We start with a 91-residue minibinder that lays two helices against a largely helical surface of a ferritin-like domain-containing protein from Bacillales. All structures and outcomes here come from computational prediction, and none has been tested by experiment.

The target sequence: MALVGELTAIRFYRRLMDMAPNAEHREQIEHAYKDEHKHYRMFAHLYFRLTGRRPDVQPMTVTFATYEEGLKKAFYDEVEAAELYRDTQLLTRSQTIRDIFYEAMTDEMEHAARFSFIYHQL

The starting design: SEEKKERLLLIHKEMMKLLKQARRDARDVMERFREARKELRRVYSETGDEEKKEEPLEKIEEIQEEGREASRRFRESFEELYEMAEEVKEQ

Modelled complex:
Amino acid sequence: MALVGELTAIRFYRRLMDMAPNAEHREQIEHAYKDEHKHYRMFAHLYFRLTGRRPDVQPMTVTFATYEEGLKKAFYDEVEAAELYRDTQLLTRSQTIRDIFYEAMTDEMEHAARFSFIYHQL
Amino acid sequence: SEEKKERLLLIHKEMMKLLKQARRDARDVMERFREARKELRRVYSETGDEEKKEEPLEKIEEIQEEGREASRRFRESFEELYEMAEEVKEQ
Repeated sequence: MALVGELTAIRFYRRLMDMAPNAEHREQIEHAYKDEHKHYRMFAHLYFRLTGRRPDVQPMTVTFATYEEGLKKAFYDEVEAAELYRDTQLLTRSQTIRDIFYEAMTDEMEHAARFSFIYHQL
Repeated sequence: SEEKKERLLLIHKEMMKLLKQARRDARDVMERFREARKELRRVYSETGDEEKKEEPLEKIEEIQEEGREASRRFRESFEELYEMAEEVKEQ
């Protein structure tokens, strides 16, 4: 679940960066884009430690008509991801898993703030 | 409008300020959780008595509850700022 979401966000935010109207918007999206790569690596590493296997996942397609619509969707996707990671953190007693998911949760909320900021400029 | 842009920037700065506080609170909770687990392990290795394990387990649950409460408050404040930004955009 988390691996698919992170890989999906990587492709989604790449598309948003290509559509960005100026450098400020592109830079805000790029922060999120880089963090999603970090999260994917963290979750892939965790997956390997727990299963002994490398992940074999495919991204989902994100559909939107306009840049503005895409930003709003990105905001909500980040809030939902943060909720998922918070719920995951609250269900475990493993210190390592709690640290990983809490870090990811706060990063997703930062991304939501960045998407909100540039969305409301439009 | 320049006024609109300034209000949005202020709201964004407040969001980032909340996030910095939440990250600081999270590090505190995680460190206290780590220390509580270390104490539980010490008690566990010194005795097999389940009754003596209750105090460190209760401490761990208190720390988890504090973390949950802090996260809820952060989320509520963050969503309030988002709603303020929505109002600014609609003006």

The binder's first helix runs from the target's Phe117 past Tyr102 to the loop at Arg93, forming salt bridges through its own Arg23 and Arg34. Its second helix comes back from the target's Leu90, across Met109 and Ala113, to His120. Each candidate makes replacements in the running best, initially this design.

## Candidate 1: Q64H and K89E

Together, Q64H and K89E score below the starting design, and no reliable pose emerges. On the binder's second helix, Gln64 only grazes the target, while Lys89 forms a salt bridge with the target's Glu68 and rests on Tyr119 and His120. A glutamate there could repel Glu68, though we cannot separate that from the effect of the histidine.

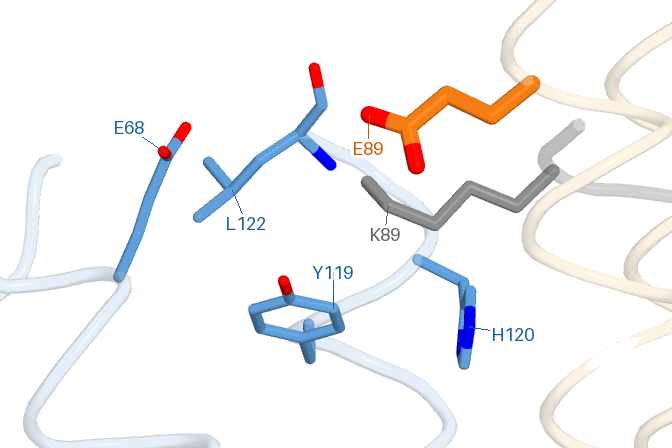
K89E beside the target's Glu68, Tyr119 and His120, with the old side chain gray, the new one orange and target residues blue. Here and below, any dashes link polar atoms that lie close in one sampled model; the text counts only contacts that most of the models share.

## Candidate 2: F74W and E86T

F74W with E86T brings a predicted gain and becomes the running best. In the second helix, the binder's Phe74 touches only the target's Met109, whereas tryptophan also reaches Val79 and Ala82, plausibly covering more of this nonpolar patch. The binder's Thr86 hydrogen-bonds to the target's His120 as glutamate did, and adds a backbone hydrogen bond. Either replacement could be responsible.

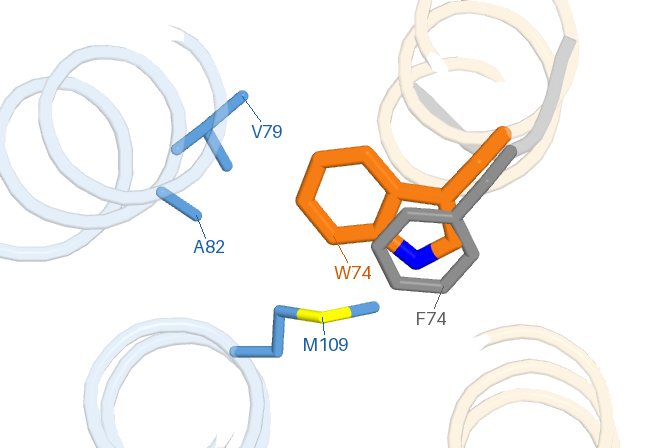
F74W with the target's Val79, Ala82 and Met109, the old binder overlaid on the new pose.

## Candidate 3: Q64F

Q64F is predicted to bind worse. In the running best, the binder's Gln64 now hydrogen-bonds to the backbone of the target's Leu90. Phenylalanine lies against Leu90 and Leu91, but its ring cannot make that bond, and the nonpolar contact apparently fails to compensate. We keep glutamine.

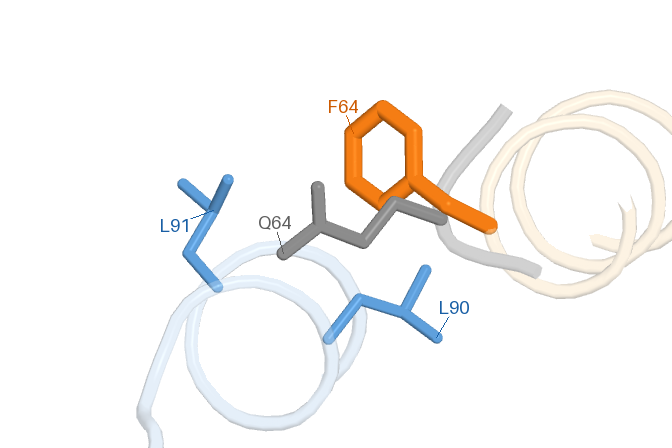
Q64F next to the target's Leu90 and Leu91.

## Candidate 4: S71I

S71I is predicted to be beneficial, and we carry it forward. The binder's small Ser71, on the second helix, meets only the target's Arg86. Isoleucine keeps that contact and extends to Glu83, Met105 and Met109. It probably fills spare room, since methionines and the carbon stems of charged residues both suit a branched hydrocarbon.

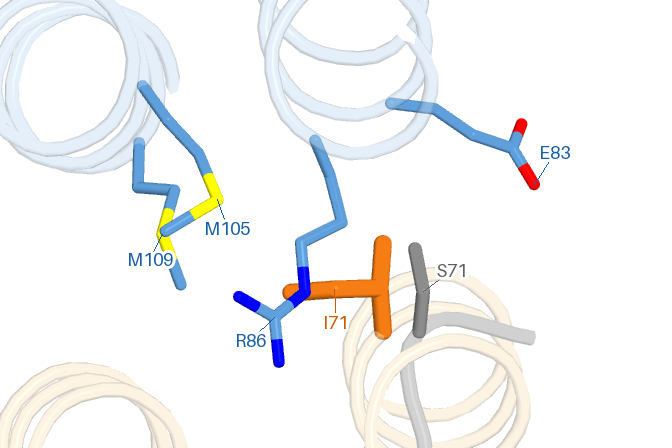
S71I among the target's Glu83, Arg86, Met105 and Met109.

## Candidate 5: R37Q and Y82L

Combining R37Q and Y82L gives a large predicted loss, with no dependable placement of the binder. Its Arg37, on the first helix, hydrogen-bonds to the backbone of the target's Arg93. Its Tyr82, on the second, nestles among the target's Phe75, Tyr76, Ser116, Tyr119 and His120. Leucine may be a poor substitute for a broad ring in such aromatic company, but the two replacements are not tested apart.

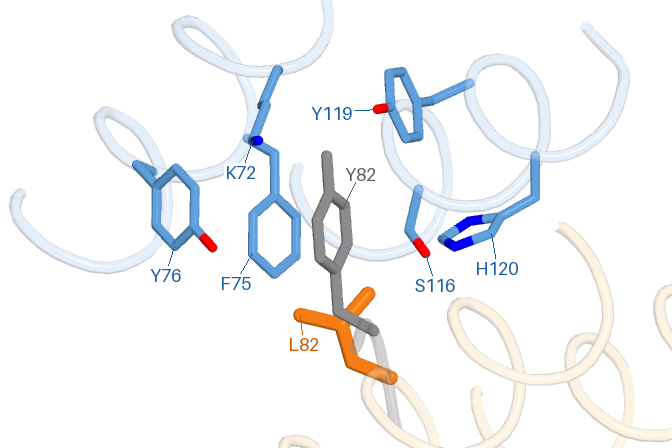
Y82L amid the target's Phe75, Tyr76, Tyr119 and His120.

## Candidate 6: E83L

With E83L, the design scores below the running best. The binder's Glu83, on the second helix, hydrogen-bonds to the target's Tyr76, while leucine finds no lasting partner. We seem to give up a useful polar interaction without burying the new hydrophobic group, so glutamate stays.

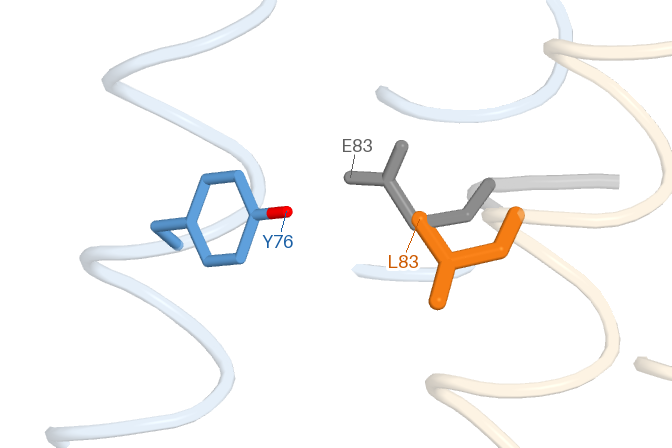
E83L near the target's Tyr76.

## Candidate 7: L9F

L9F is predicted to be neutral and is not kept. Early in the first helix, the binder's Leu9 by now just brushes the target's Phe117, and phenylalanine makes no persistent contact. Although the binder's His12 picks up hydrogen bonds to the target's Ser116, extra bulk at this edge appears to offer little.

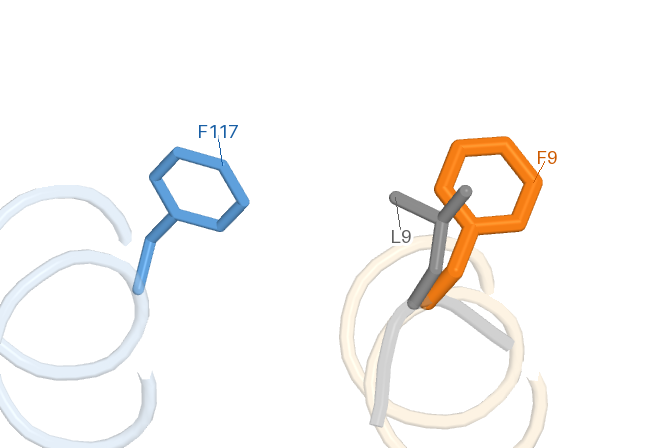
L9F near the target's Phe117.

## Candidate 8: R68Y and Y82F

The pair R68Y and Y82F scores above the running best and takes its place. On the second helix, the binder's Arg68 leans on the target's Leu90, whereas tyrosine lies against Arg86, with a backbone hydrogen bond. The binder's Phe82 preserves the tyrosine's contacts, including the backbone hydrogen bond to the target's His120, and adds Lys72. The hydroxyl looks dispensable, but this comparison alone cannot assign the credit.

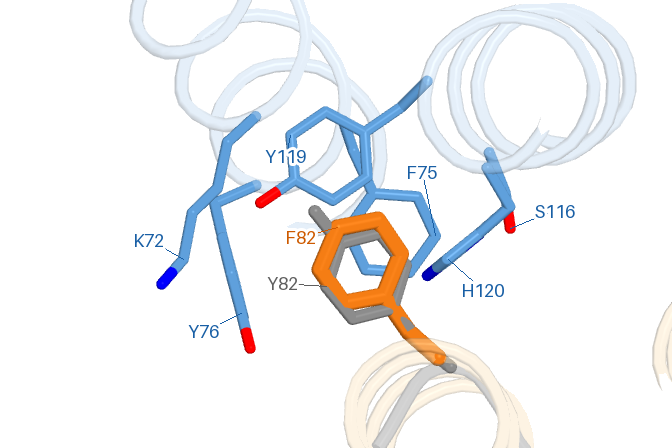
Y82F surrounded by the target's Lys72, Phe75, Tyr76, Ser116, Tyr119 and His120.

## Candidate 9: R75H and T86Y

R75H together with T86Y is predicted to be strongly deleterious, leaving the pose uncertain. The binder's Arg75 lies over the target's Val79 and forms salt bridges with Glu80 and Glu83, a job that shorter, mostly uncharged histidine would struggle to do. A tyrosine at binder position 86 might also crowd the target's His120, to which threonine hydrogen-bonds. Either or both could explain the loss.

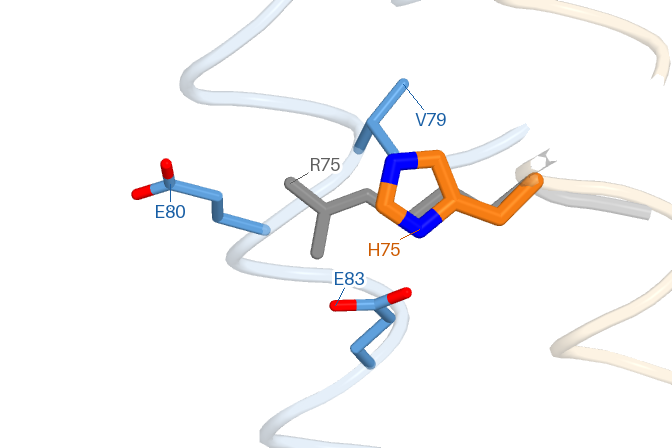
R75H by the target's Val79, Glu80 and Glu83.

## Candidate 10: Y68R

Y68R, a reversion, is predicted to bind better and becomes the running best. The binder's Tyr68 gives up its interactions with the target's Arg86, and the restored arginine only skims Asp87, so the direct contacts do not explain the gain. We do learn something about the earlier pair: this design differs from candidate 4 by Y82F alone, so that improvement belongs to the phenylalanine.

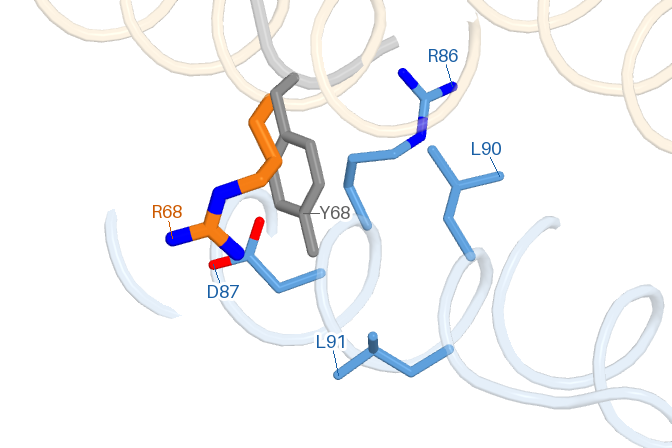
Y68R near the target's Arg86, Asp87, Leu90 and Leu91.

## Candidate 11: R37L

R37L leaves the prediction about level, and we retain arginine. The binder's Arg37 now rests on the target's Arg93, close to the positive charges of both that residue and Arg98. Leucine keeps the contact and removes the like charge, but the binder's Arg34 loses its salt bridge with the target's Asp99. These effects may cancel.

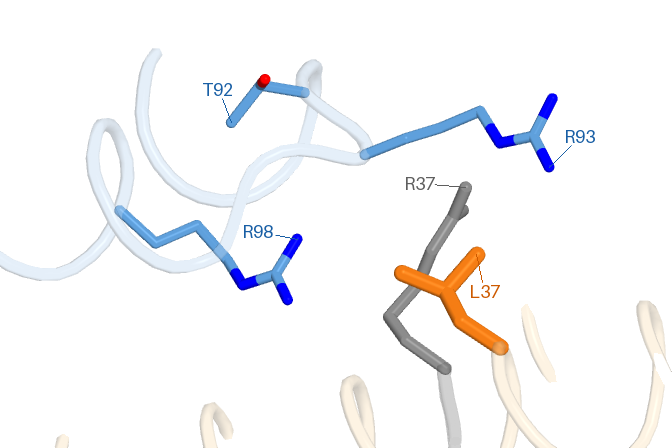
R37L beside the target's Thr92, Arg93 and Arg98.

## Candidate 12: M30F

M30F yields neither a predicted gain nor a loss, so methionine remains. In the first helix, the binder's Met30 touches the target's Tyr102, and phenylalanine spreads further to Gln89, Arg98 and Asp99. These added neighbors are polar and may offer a hydrophobic ring little reward. A wider footprint need not mean a better design.

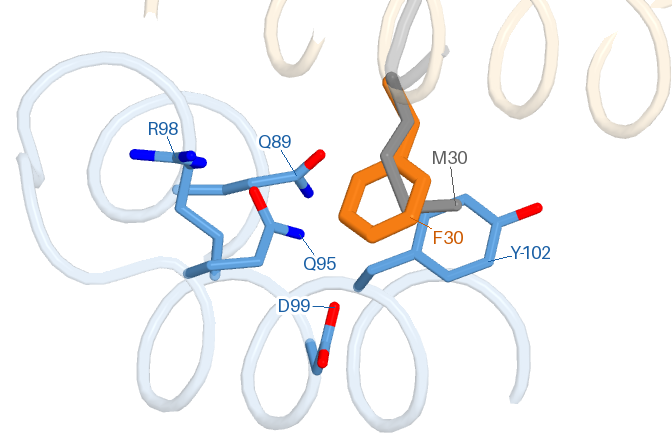
M30F among the target's Gln89, Arg98, Asp99 and Tyr102.

## Candidate 13: A26V and E79S

A26V plus E79S is a predicted loss, and both are dropped. On the first helix, the binder's Ala26 makes a backbone hydrogen bond to the target's Arg86, which valine exchanges for packing against Arg86, Tyr102 and Met105. On the second, the binder's Glu79 lies along the target's Tyr76 and Val79, while serine scarcely reaches Tyr76. The cost could come from the lost bond, the shortened side chain or both.

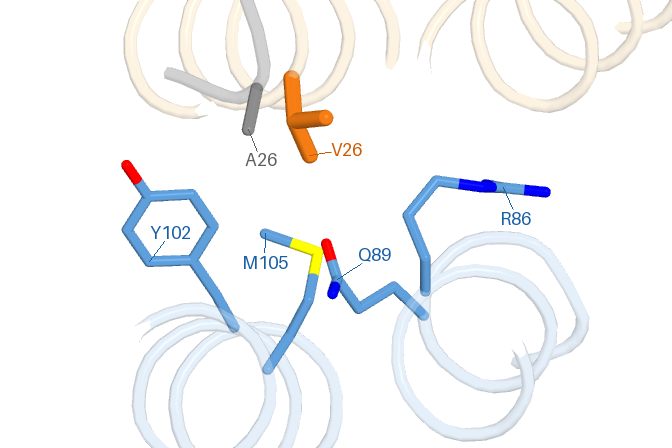
A26V with the target's Arg86, Tyr102 and Met105.

## Candidate 14: F78M and K89R

Taken together, F78M and K89R are predicted to be neutral, and neither is adopted. The binder's Phe78 sits on the target's Phe75, Val79, Ala112 and Ala113, and methionine holds all but Val79. Like lysine, the binder's Arg89 hydrogen-bonds to the backbone of the target's Tyr119, and it also forms a salt bridge with Glu68. Both replacements preserve the side chain's character and may simply be tolerated, or one may offset the other.

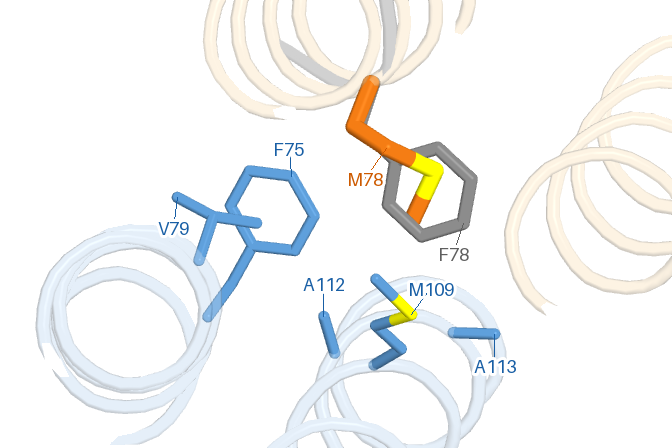
F78M over the target's Phe75, Val79, Ala112 and Ala113.

## Candidate 15: F78K

F78K scores far below the running best, and the binder cannot be placed with any certainty. Lysine would bring a charge into the nonpolar patch that the binder's Phe78 covers, around the target's Phe75 and Ala113. Since methionine, similarly flexible, appears acceptable in the previous pair, burying that charge is a likelier problem than losing the ring.

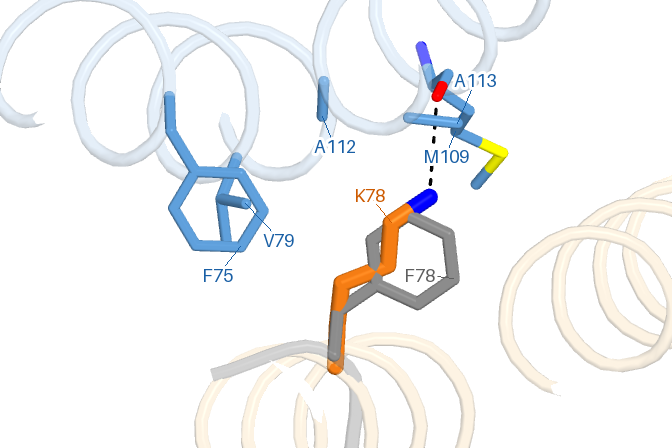
F78K at the target's Phe75, Val79, Ala112 and Ala113.

## Candidate 16: M30F and R41D

M30F with R41D scores about the same as the running best, which stands. The binder's Phe30 again reaches beyond the target's Tyr102 to Gln89, Arg98 and Asp99. At binder position 41, further along the first helix, neither arginine nor aspartate engages the target consistently. As M30F alone is neutral too, this charge reversal seems to matter little.

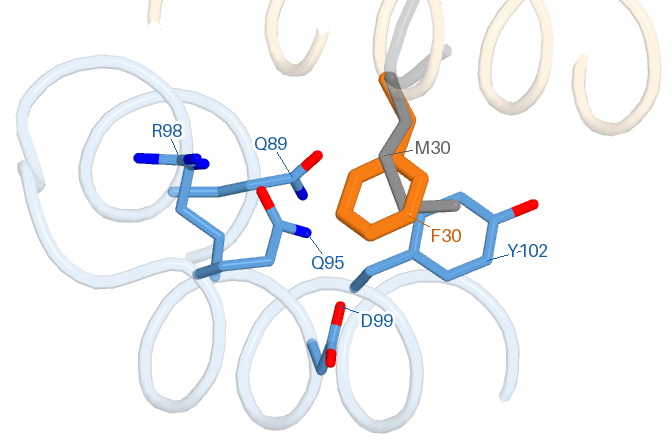
M30F against the target's Gln89, Arg98, Asp99 and Tyr102.

## What the predictions favor

The overall best is candidate 10, which carries S71I, F74W, Y82F and E86T, all on the second helix. It scores far above the starting design, and its interface is predicted with confidence.

The final sequence: SEEKKERLLLIHKEMMKLLKQARRDARDVMERFREARKELRRVYSETGDEEKKEEPLEKIEEIQEEGREAIRRWRESFEELFEMATEVKEQ

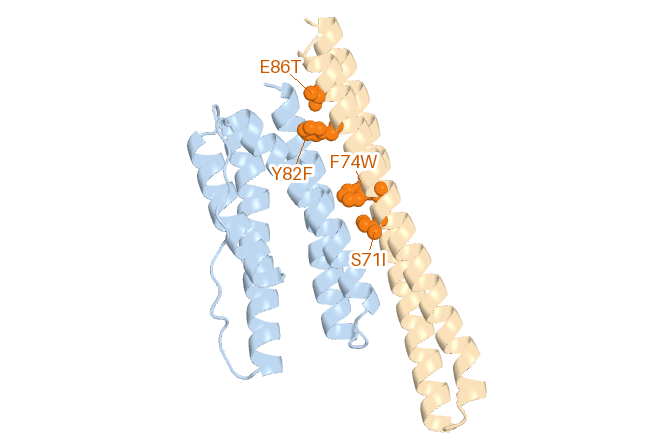
The final complex, with the target pale blue, the binder pale orange and side chains that differ from the start as orange spheres.

For this target, the predictions favor a hydrophobic stripe along the binder's second helix: isoleucine at 71 against the target's Ala82, Glu83 and Arg86, a nonpolar residue at 78 over Phe75 and Ala113, and phenylalanine at 82 among the target's aromatic rings. Tryptophan at 74 and threonine at 86 also belong, though they are supported only as a pair. The first helix adds packing through Leu19, Met30 and Phe33, and a salt bridge through Arg34.

Around that stripe, the predictions favor the binder's Gln64 hydrogen-bonding to the target's Leu90 backbone, its Glu83 doing so with Tyr76, and arginine over tyrosine at 68. Less certainly, they support arginine at 75 facing the target's glutamates and a positive residue at 89. They argue against placing a charge at binder position 78 or trading those hydrogen bonds for hydrophobic contact, and they show no reward for phenylalanine at 9 or 30.